The target was the MmcQ-like protein of Corynebacterium: MDLHHVGREHALSLVQATKEYPFGPETEVFKIRGKMFLYISMHEGEPIITLKADPEIGASLRSSFPSITPGYHMNKIHWISIRNGERITEDLVVGLVETSYHLVVSSLPKSKRP

The starting binder was a nanobody, numbered sequentially along its chain: QLQLVESGGGLVQPGGSLRLSCEASGFTFSKNIMGWYRQAPGKQRELVAFILVDGVAIYADSVKGRFTISRDNAKNTVYLQMNSLRPEDTAIYYCAKATLLYRLLRRDLPDYWGKGTPVTVSS

In silico complex, binder last:
């Protein structure tokens, strides 16, 4: 599965989502109202995506999927990193990207939400 | 008219098993993510398990290895097989559905909950 393509295409479909390259063209950061919800990068030669999850849900994902680990370069309580692996499907990736977006939206003042 | 009807709850001894069922109607079952939640007295409703359209299942840490979620699209039914039950599993168990995963991952998705089926685990 093309992890970067799936993550990128879904993030671009989300309302008022923007893409930036704060660390050069190889690292893509997706934001809503200036707050990051998806980070597309490489780690040790592998494509990864990094996104926000509730701490309890993130813990369950990490224990259930070897390919899901604490977020690289991010708060490890609230962020997880995903690479390709067993049971890492397009539907799961799409769902997690969308969940991260809505978690970030819910942290915004009501007047700034899309 | 959308309906989710849970059944299969009851009283069981520790170490026992129960199989919960949730029969759905009023929506395209095969295109929906299904989940099970539970609420113990005095506690917030918590996620137990959910199953994606493609069959990928996710479990709360507290039930992993003991509970199995499954779906039968021909019968519009989602199941929760509960083995090695413990007193801490005592709760009302609720079926829920969503077209989008994030709605199941929020504890406050009330519009698509069933009425629940009570499970009591005690000696």
């Amino acid at each position: 599965m093309d992890l970067h393509h799936v993550g990128r295409e879904h993030a671009l479909s989300l309302v008022q989502a923007t893409k930036e390259y704060p660390f050069g063209p190889e690292t893509e950061v997706f934001k809503i109202r200036g707050k990051m919800f998806l980070y597309i990068s490489m780690h040790e030669g592998e494509p990864i995506i990094t996104l926000k999850a509730d701490p309890e849900i993130g813990a369950s994902l990490r224990s259930s999927f070897p390919s899901i680990t604490p977020g690289y370069h991010m708060n490890k309580i609230h962020w997880i990193s995903i690479r390709n692996g067993e049971r890492i499907t397009e539907d799961l990736v799409v769902g997690l990207v969308e969940t991260s977006y809505h978690l970030v939206v819910s942290s915004l003042p009501k007047s700034k939400r899309p | 008219q959308l309906q989710l009807v849970e059944s299969g709850g009851g009283l069981v001894q520790p170490g026992g098993s129960l199989r919960l069922s949730c029969e759905a109607s009023g929506f395209t079952f095969s295109k929906n993510i299904m989940g099970w939640y539970r609420q113990a007295p005095g506690k917030q409703r918590e996620l137990v398990a959910f199953i994606l359209v493609d069959g990928v299942a996710i479990y709360a840490d507290s039930v992993k290895g003991r509970f199995t979620i499954s779906r039968d699209n021909a019968k519009n039914t989602v199941y929760l097989q509960m083995n090695s039950l413990r007193p801490e599993d005592t709760a009302i168990y609720y079926c829920a559905k969503a077209t989008l995963l994030y709605r199941l991952l929020r504890r406050d998705l009330p519009d698509y909950w069933g009425k629940g089926t009570p499970v009591t685990v005690s000696s």

Every structure and every effect on binding here was a computational prediction, not a measurement.

In the first trial, the complex bearing D54N was likely far looser than the starting one. Binder Asp54, in CDR2, had hydrogen-bonded to target Thr89 and rested against target Asp91. Asparagine removed the like charge beside Asp91, yet no reliable binding pose emerged, a result the old contacts did not readily explain.

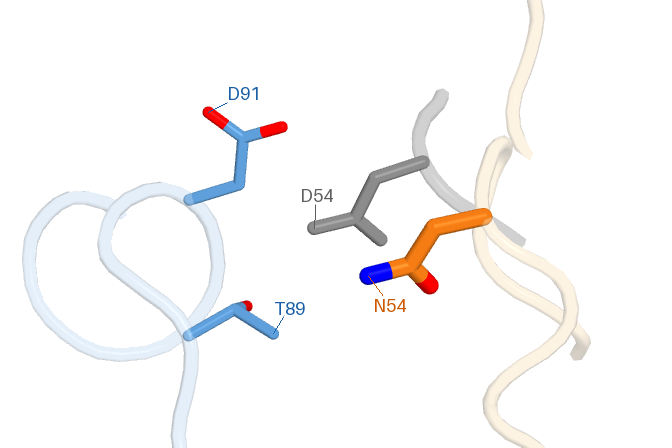
D54N beside target Thr89 and Asp91, with the old side chain gray, the new one orange and target residues blue. Here and below, any dashes link polar atoms that lie close in one sampled model; only those that persist from model to model count as bonds in the text.

Following L100H/L101R, the binder was expected to bind less tightly than the start. In CDR3, Leu100 had grazed target Glu98, and Leu101 had lain against target Gly95. The variant could not be placed with confidence. Arginine may have suited the helix surface at that glycine poorly, but neither substitution was tested alone.

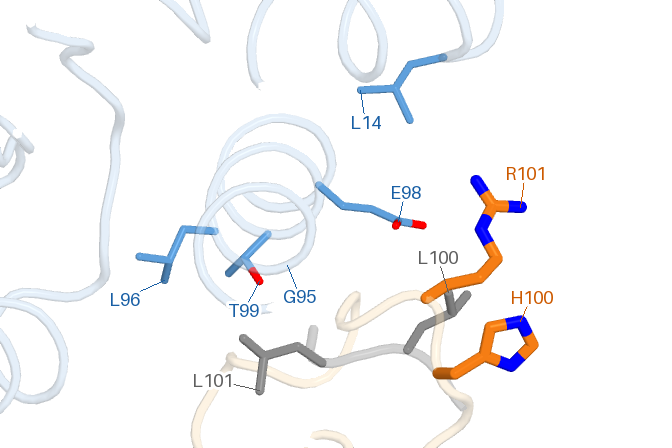
L100H/L101R laid onto the earlier pose, near target Gly95, Leu96, Glu98 and Thr99.

Predicted binding with R107H worsened sharply. Arg107 of CDR3 had formed a salt bridge with target Glu56, which the shorter, mostly neutral histidine probably could not replace. The pose became uncertain, and the start remained the current lead.

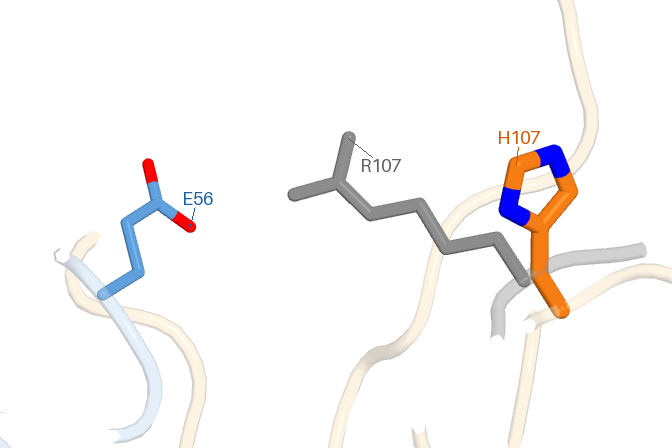
R107H beside target Glu56.

The next trial modeled L100I, which appeared to enhance binding greatly. Where leucine had only brushed target Glu98, isoleucine packed against it. Binder Tyr102 also gained contact with target Leu103, although binder Leu105 left target Thr99 and framework Lys64 lost its hydrogen bond to the backbone of target Ser63. Closer packing may have seated CDR3 better along the helix. This variant became the current lead.

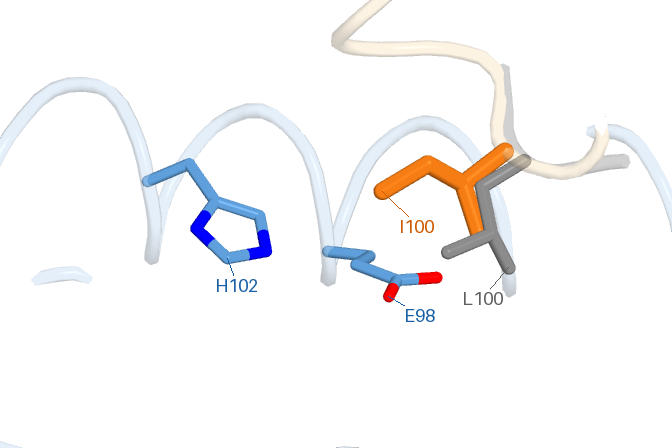
L100I beside target Glu98 and His102.

What R106Q did to predicted binding, relative to the current lead, was reduce it severely. Arg106 of CDR3 had made only glancing contact with target Asp54, Leu103 and Ser106, and glutamine kept the first two. So small a difference did not explain the drop.

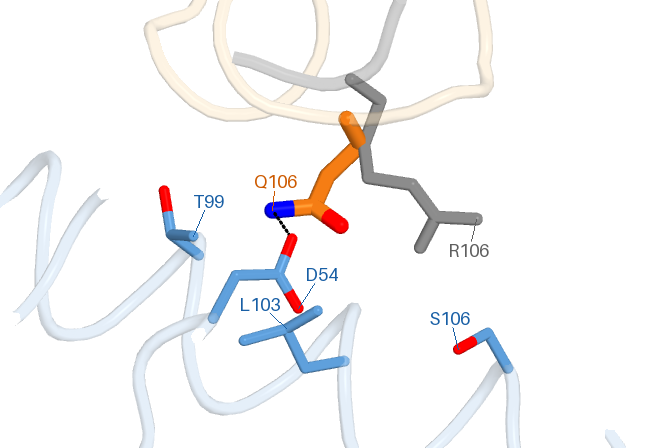
R106Q among target Asp54, Thr99, Leu103 and Ser106.

The binder bearing L101T/Y102M underperformed the current lead by a wide margin in the prediction. Binder Leu101 had covered target Gly95, while binder Tyr102 had lain across target Thr99, His102 and Leu103, with a backbone hydrogen bond to Thr99. No convincing pose remained, perhaps because threonine offered less nonpolar surface, or because flexible methionine could not stand in for a flat ring.

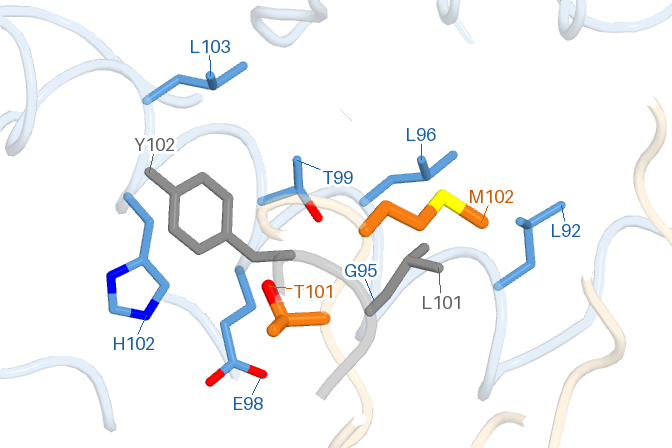
L101T/Y102M laid onto the earlier pose, near target Gly95, Thr99, His102 and Leu103.

The complex formed with I58V was likely far tighter than with the current lead. In CDR2, valine kept isoleucine's contacts with target Leu61 and Phe65 and added Ser60. Binder Ala57 gained a backbone hydrogen bond to target Arg87, and binder Arg106 a salt bridge to target Asp54. Binder Lys64 traded hydrogen bonds with target Ser63 and Ser64 for one to the Ser63 backbone. These scattered changes suggested that the whole interface had resettled. I58V was carried forward alongside L100I.

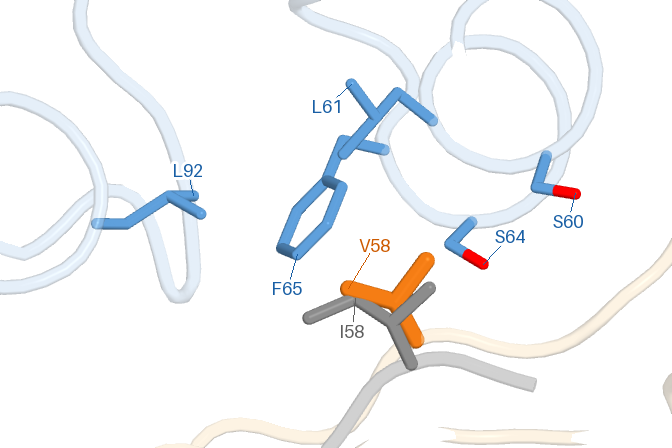
I58V among target Ser60, Leu61, Ser64 and Phe65.

Following V53R/L104I, the binder was predicted to hold the target more tightly. Val53 of CDR2 had scarcely reached target Asp91, whereas arginine packed against it and made both a salt bridge and a backbone hydrogen bond. Binder Leu101 also picked up target Leu96. Position 104 of CDR3 had no lasting target contact with either side chain, so charge pairing seemed the likelier cause, though it was not isolated. Both substitutions entered the current lead.

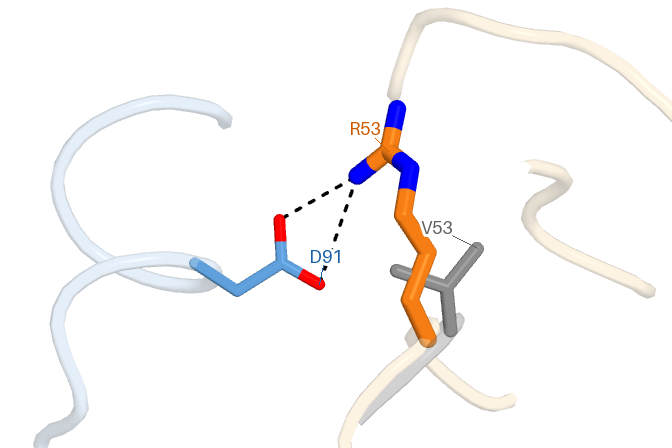
V53R beside target Asp91.

Computed binding with L101N/Y102T worsened greatly, leaving no dependable pose. Together, binder Leu101 and Tyr102 had covered the target helix from Gly95 to Leu103. Two small polar side chains probably could not supply that packing, though their separate effects were unknown.

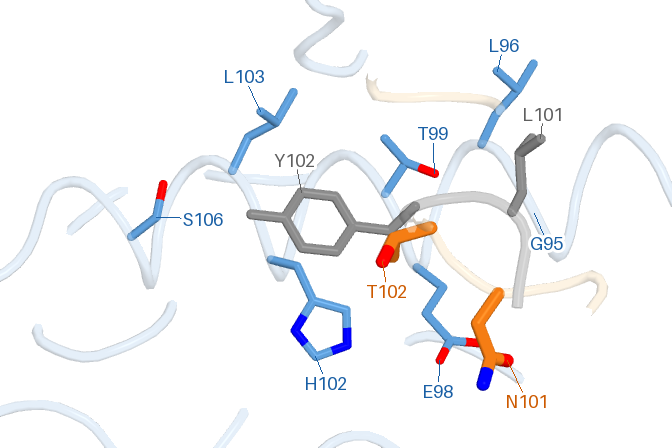
L101N/Y102T along target Gly95, Leu96, Thr99, His102 and Leu103.

When L52F/V58I was modeled, it appeared to impair binding. Phe52 of CDR2 touched target Asp91 and Leu92, as leucine had. The restored Ile58 lacked valine's contact with target Ser60, and binder Lys64 lost its bond to the backbone of target Ser63. This fitted the earlier preference for valine over isoleucine, although phenylalanine may also have contributed.

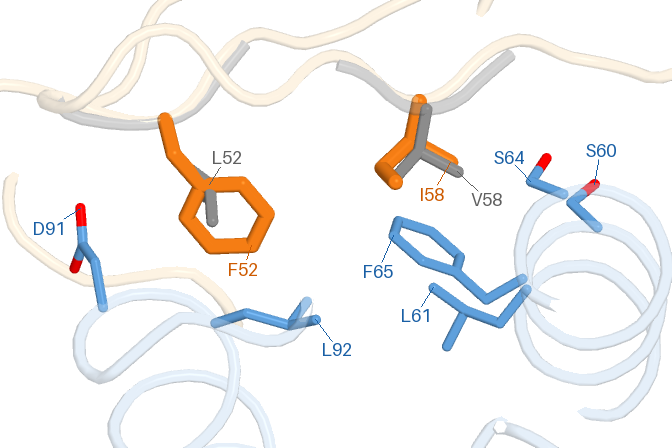
L52F/V58I near target Ser60, Leu61, Phe65, Asp91 and Leu92.

What L52Y did to predicted binding was reduce it steeply. Binder Leu52 had sat against target Asp91 and Leu92, and with tyrosine the binder could not be positioned reliably. A rigid ring tipped with a hydroxyl may have been too bulky or too polar there.

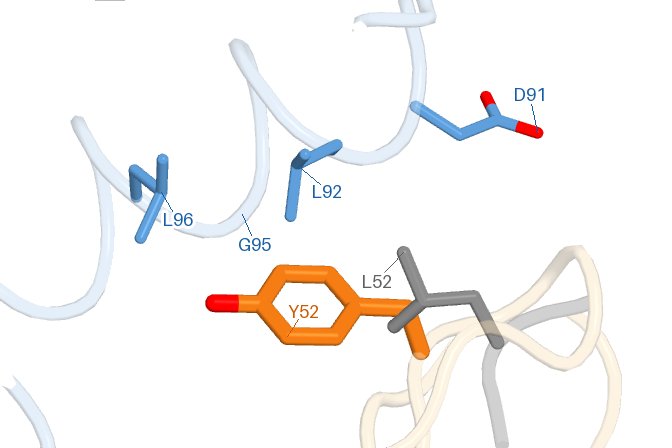
L52Y near target Asp91, Leu92, Gly95 and Leu96.

The binder bearing V58M/Y59H was predicted to perform about like the current lead. Methionine kept valine's contacts with target Ser60, Leu61 and Phe65, suggesting that fit mattered more than small size. Binder Tyr59 had made a backbone hydrogen bond to target Ser60, whereas histidine only skimmed target Ser60 and Ser64. The pair was not retained.

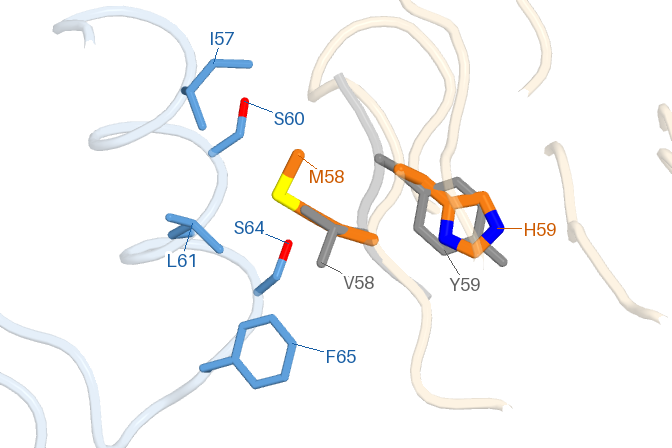
V58M/Y59H near target Ser60, Leu61, Ser64 and Phe65.

With R106Q, now made in the updated lead, the complex was likely about as tight as before. Binder Arg106 had been forming a salt bridge with target Asp54, and glutamine replaced it with a hydrogen bond. That bond, absent in the earlier R106Q trial, might explain why the same substitution was tolerated this time. Arginine stayed.

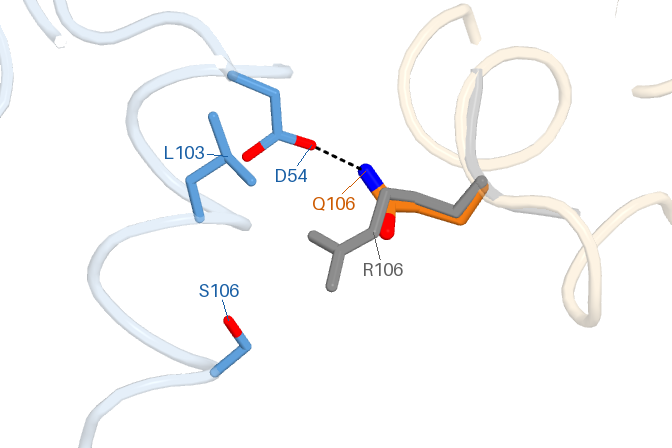
R106Q near target Asp54, Leu103 and Ser106.

Following I100H, the binder was expected to bind about as tightly as the current lead. Histidine kept the packing against target Glu98 and added a hydrogen bond to it. Elsewhere, binder Tyr102 exchanged target Leu103 for Glu98, binder Leu105 regained target Thr99, and binder Arg106 lost its salt bridge, so gains and losses may have canceled. This cast suspicion on L101R in the earlier pair, albeit in a different background. Ile100 was kept.

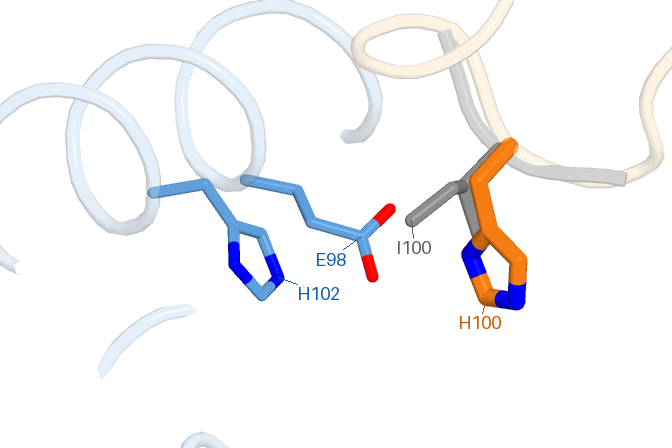
I100H beside target Glu98 and His102.

Modeled binding with L52N/R53H worsened drastically, and no clear pose formed. Binder Leu52 had packed against target Asp91 and Leu92, and binder Arg53 had paired with Asp91. The variant gave up a nonpolar side chain and a positive charge together, and either loss could have mattered.

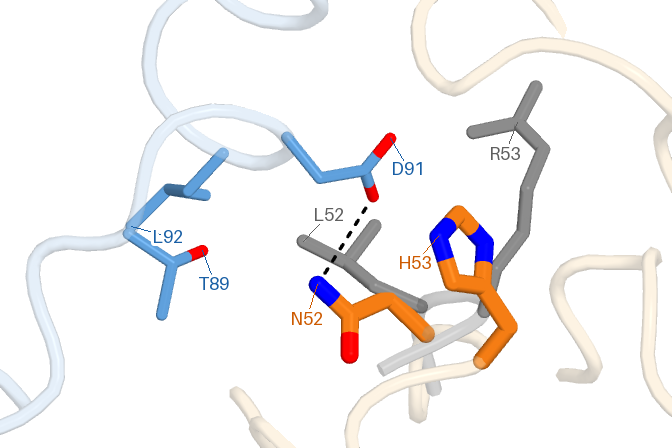
L52N/R53H near target Thr89, Asp91 and Leu92.

Another trial modeled L52F/R53S, which appeared to impair binding greatly. It altered the same two CDR2 residues facing target Asp91 and Leu92, and again left the pose unresolved. Phe52 had been compatible with a defined pose while Arg53 was present, which hinted that serine's inability to form the salt bridge added to the damage.

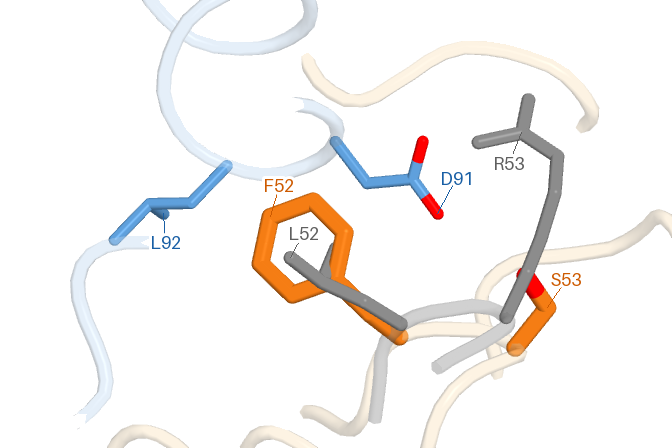
L52F/R53S beside target Asp91 and Leu92.

The best design overall carried V53R/I58V/L100I/L104I, had a confidently modeled interface, and was predicted to bind far better than the start: QLQLVESGGGLVQPGGSLRLSCEASGFTFSKNIMGWYRQAPGKQRELVAFILRDGVAVYADSVKGRFTISRDNAKNTVYLQMNSLRPEDTAIYYCAKATILYRILRRDLPDYWGKGTPVTVSS

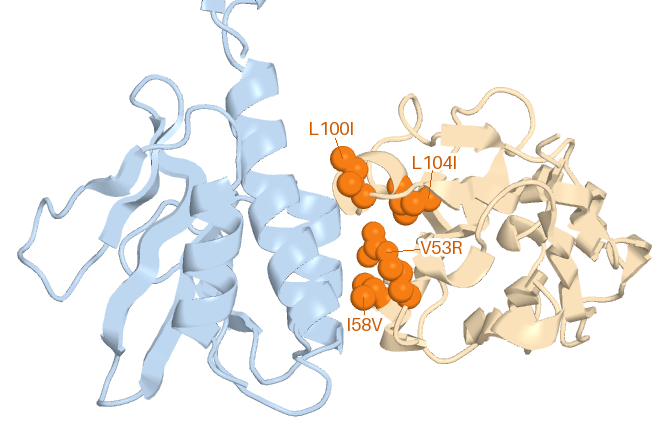
The whole final complex, with the target pale blue, the binder pale orange and the side chains of V53R/I58V/L100I/L104I as orange spheres.

Against this target, the predictions favored close packing on its helices, flanked by charged and polar contacts. In CDR3, that meant leucine at 101 and tyrosine at 102 along the target helix from Gly95 to Leu103, isoleucine or histidine at 100 against target Glu98, and arginine at 107 for target Glu56. Arginine was also the safer choice at 106, where tolerance of glutamine depended on the background.

In CDR2, they favored leucine at 52 against target Leu92, arginine at 53 for target Asp91, and aspartate at 54 for target Thr89. Position 58 did best with a nonpolar side chain reaching target Ser60 as well as Leu61 and Phe65, namely valine or perhaps methionine. The predictions argued against aromatic residues at binder position 52, against neutralizing binder Asp54 or Arg107, and against replacing the Leu52 and Arg53 pair or the Leu101 and Tyr102 pair.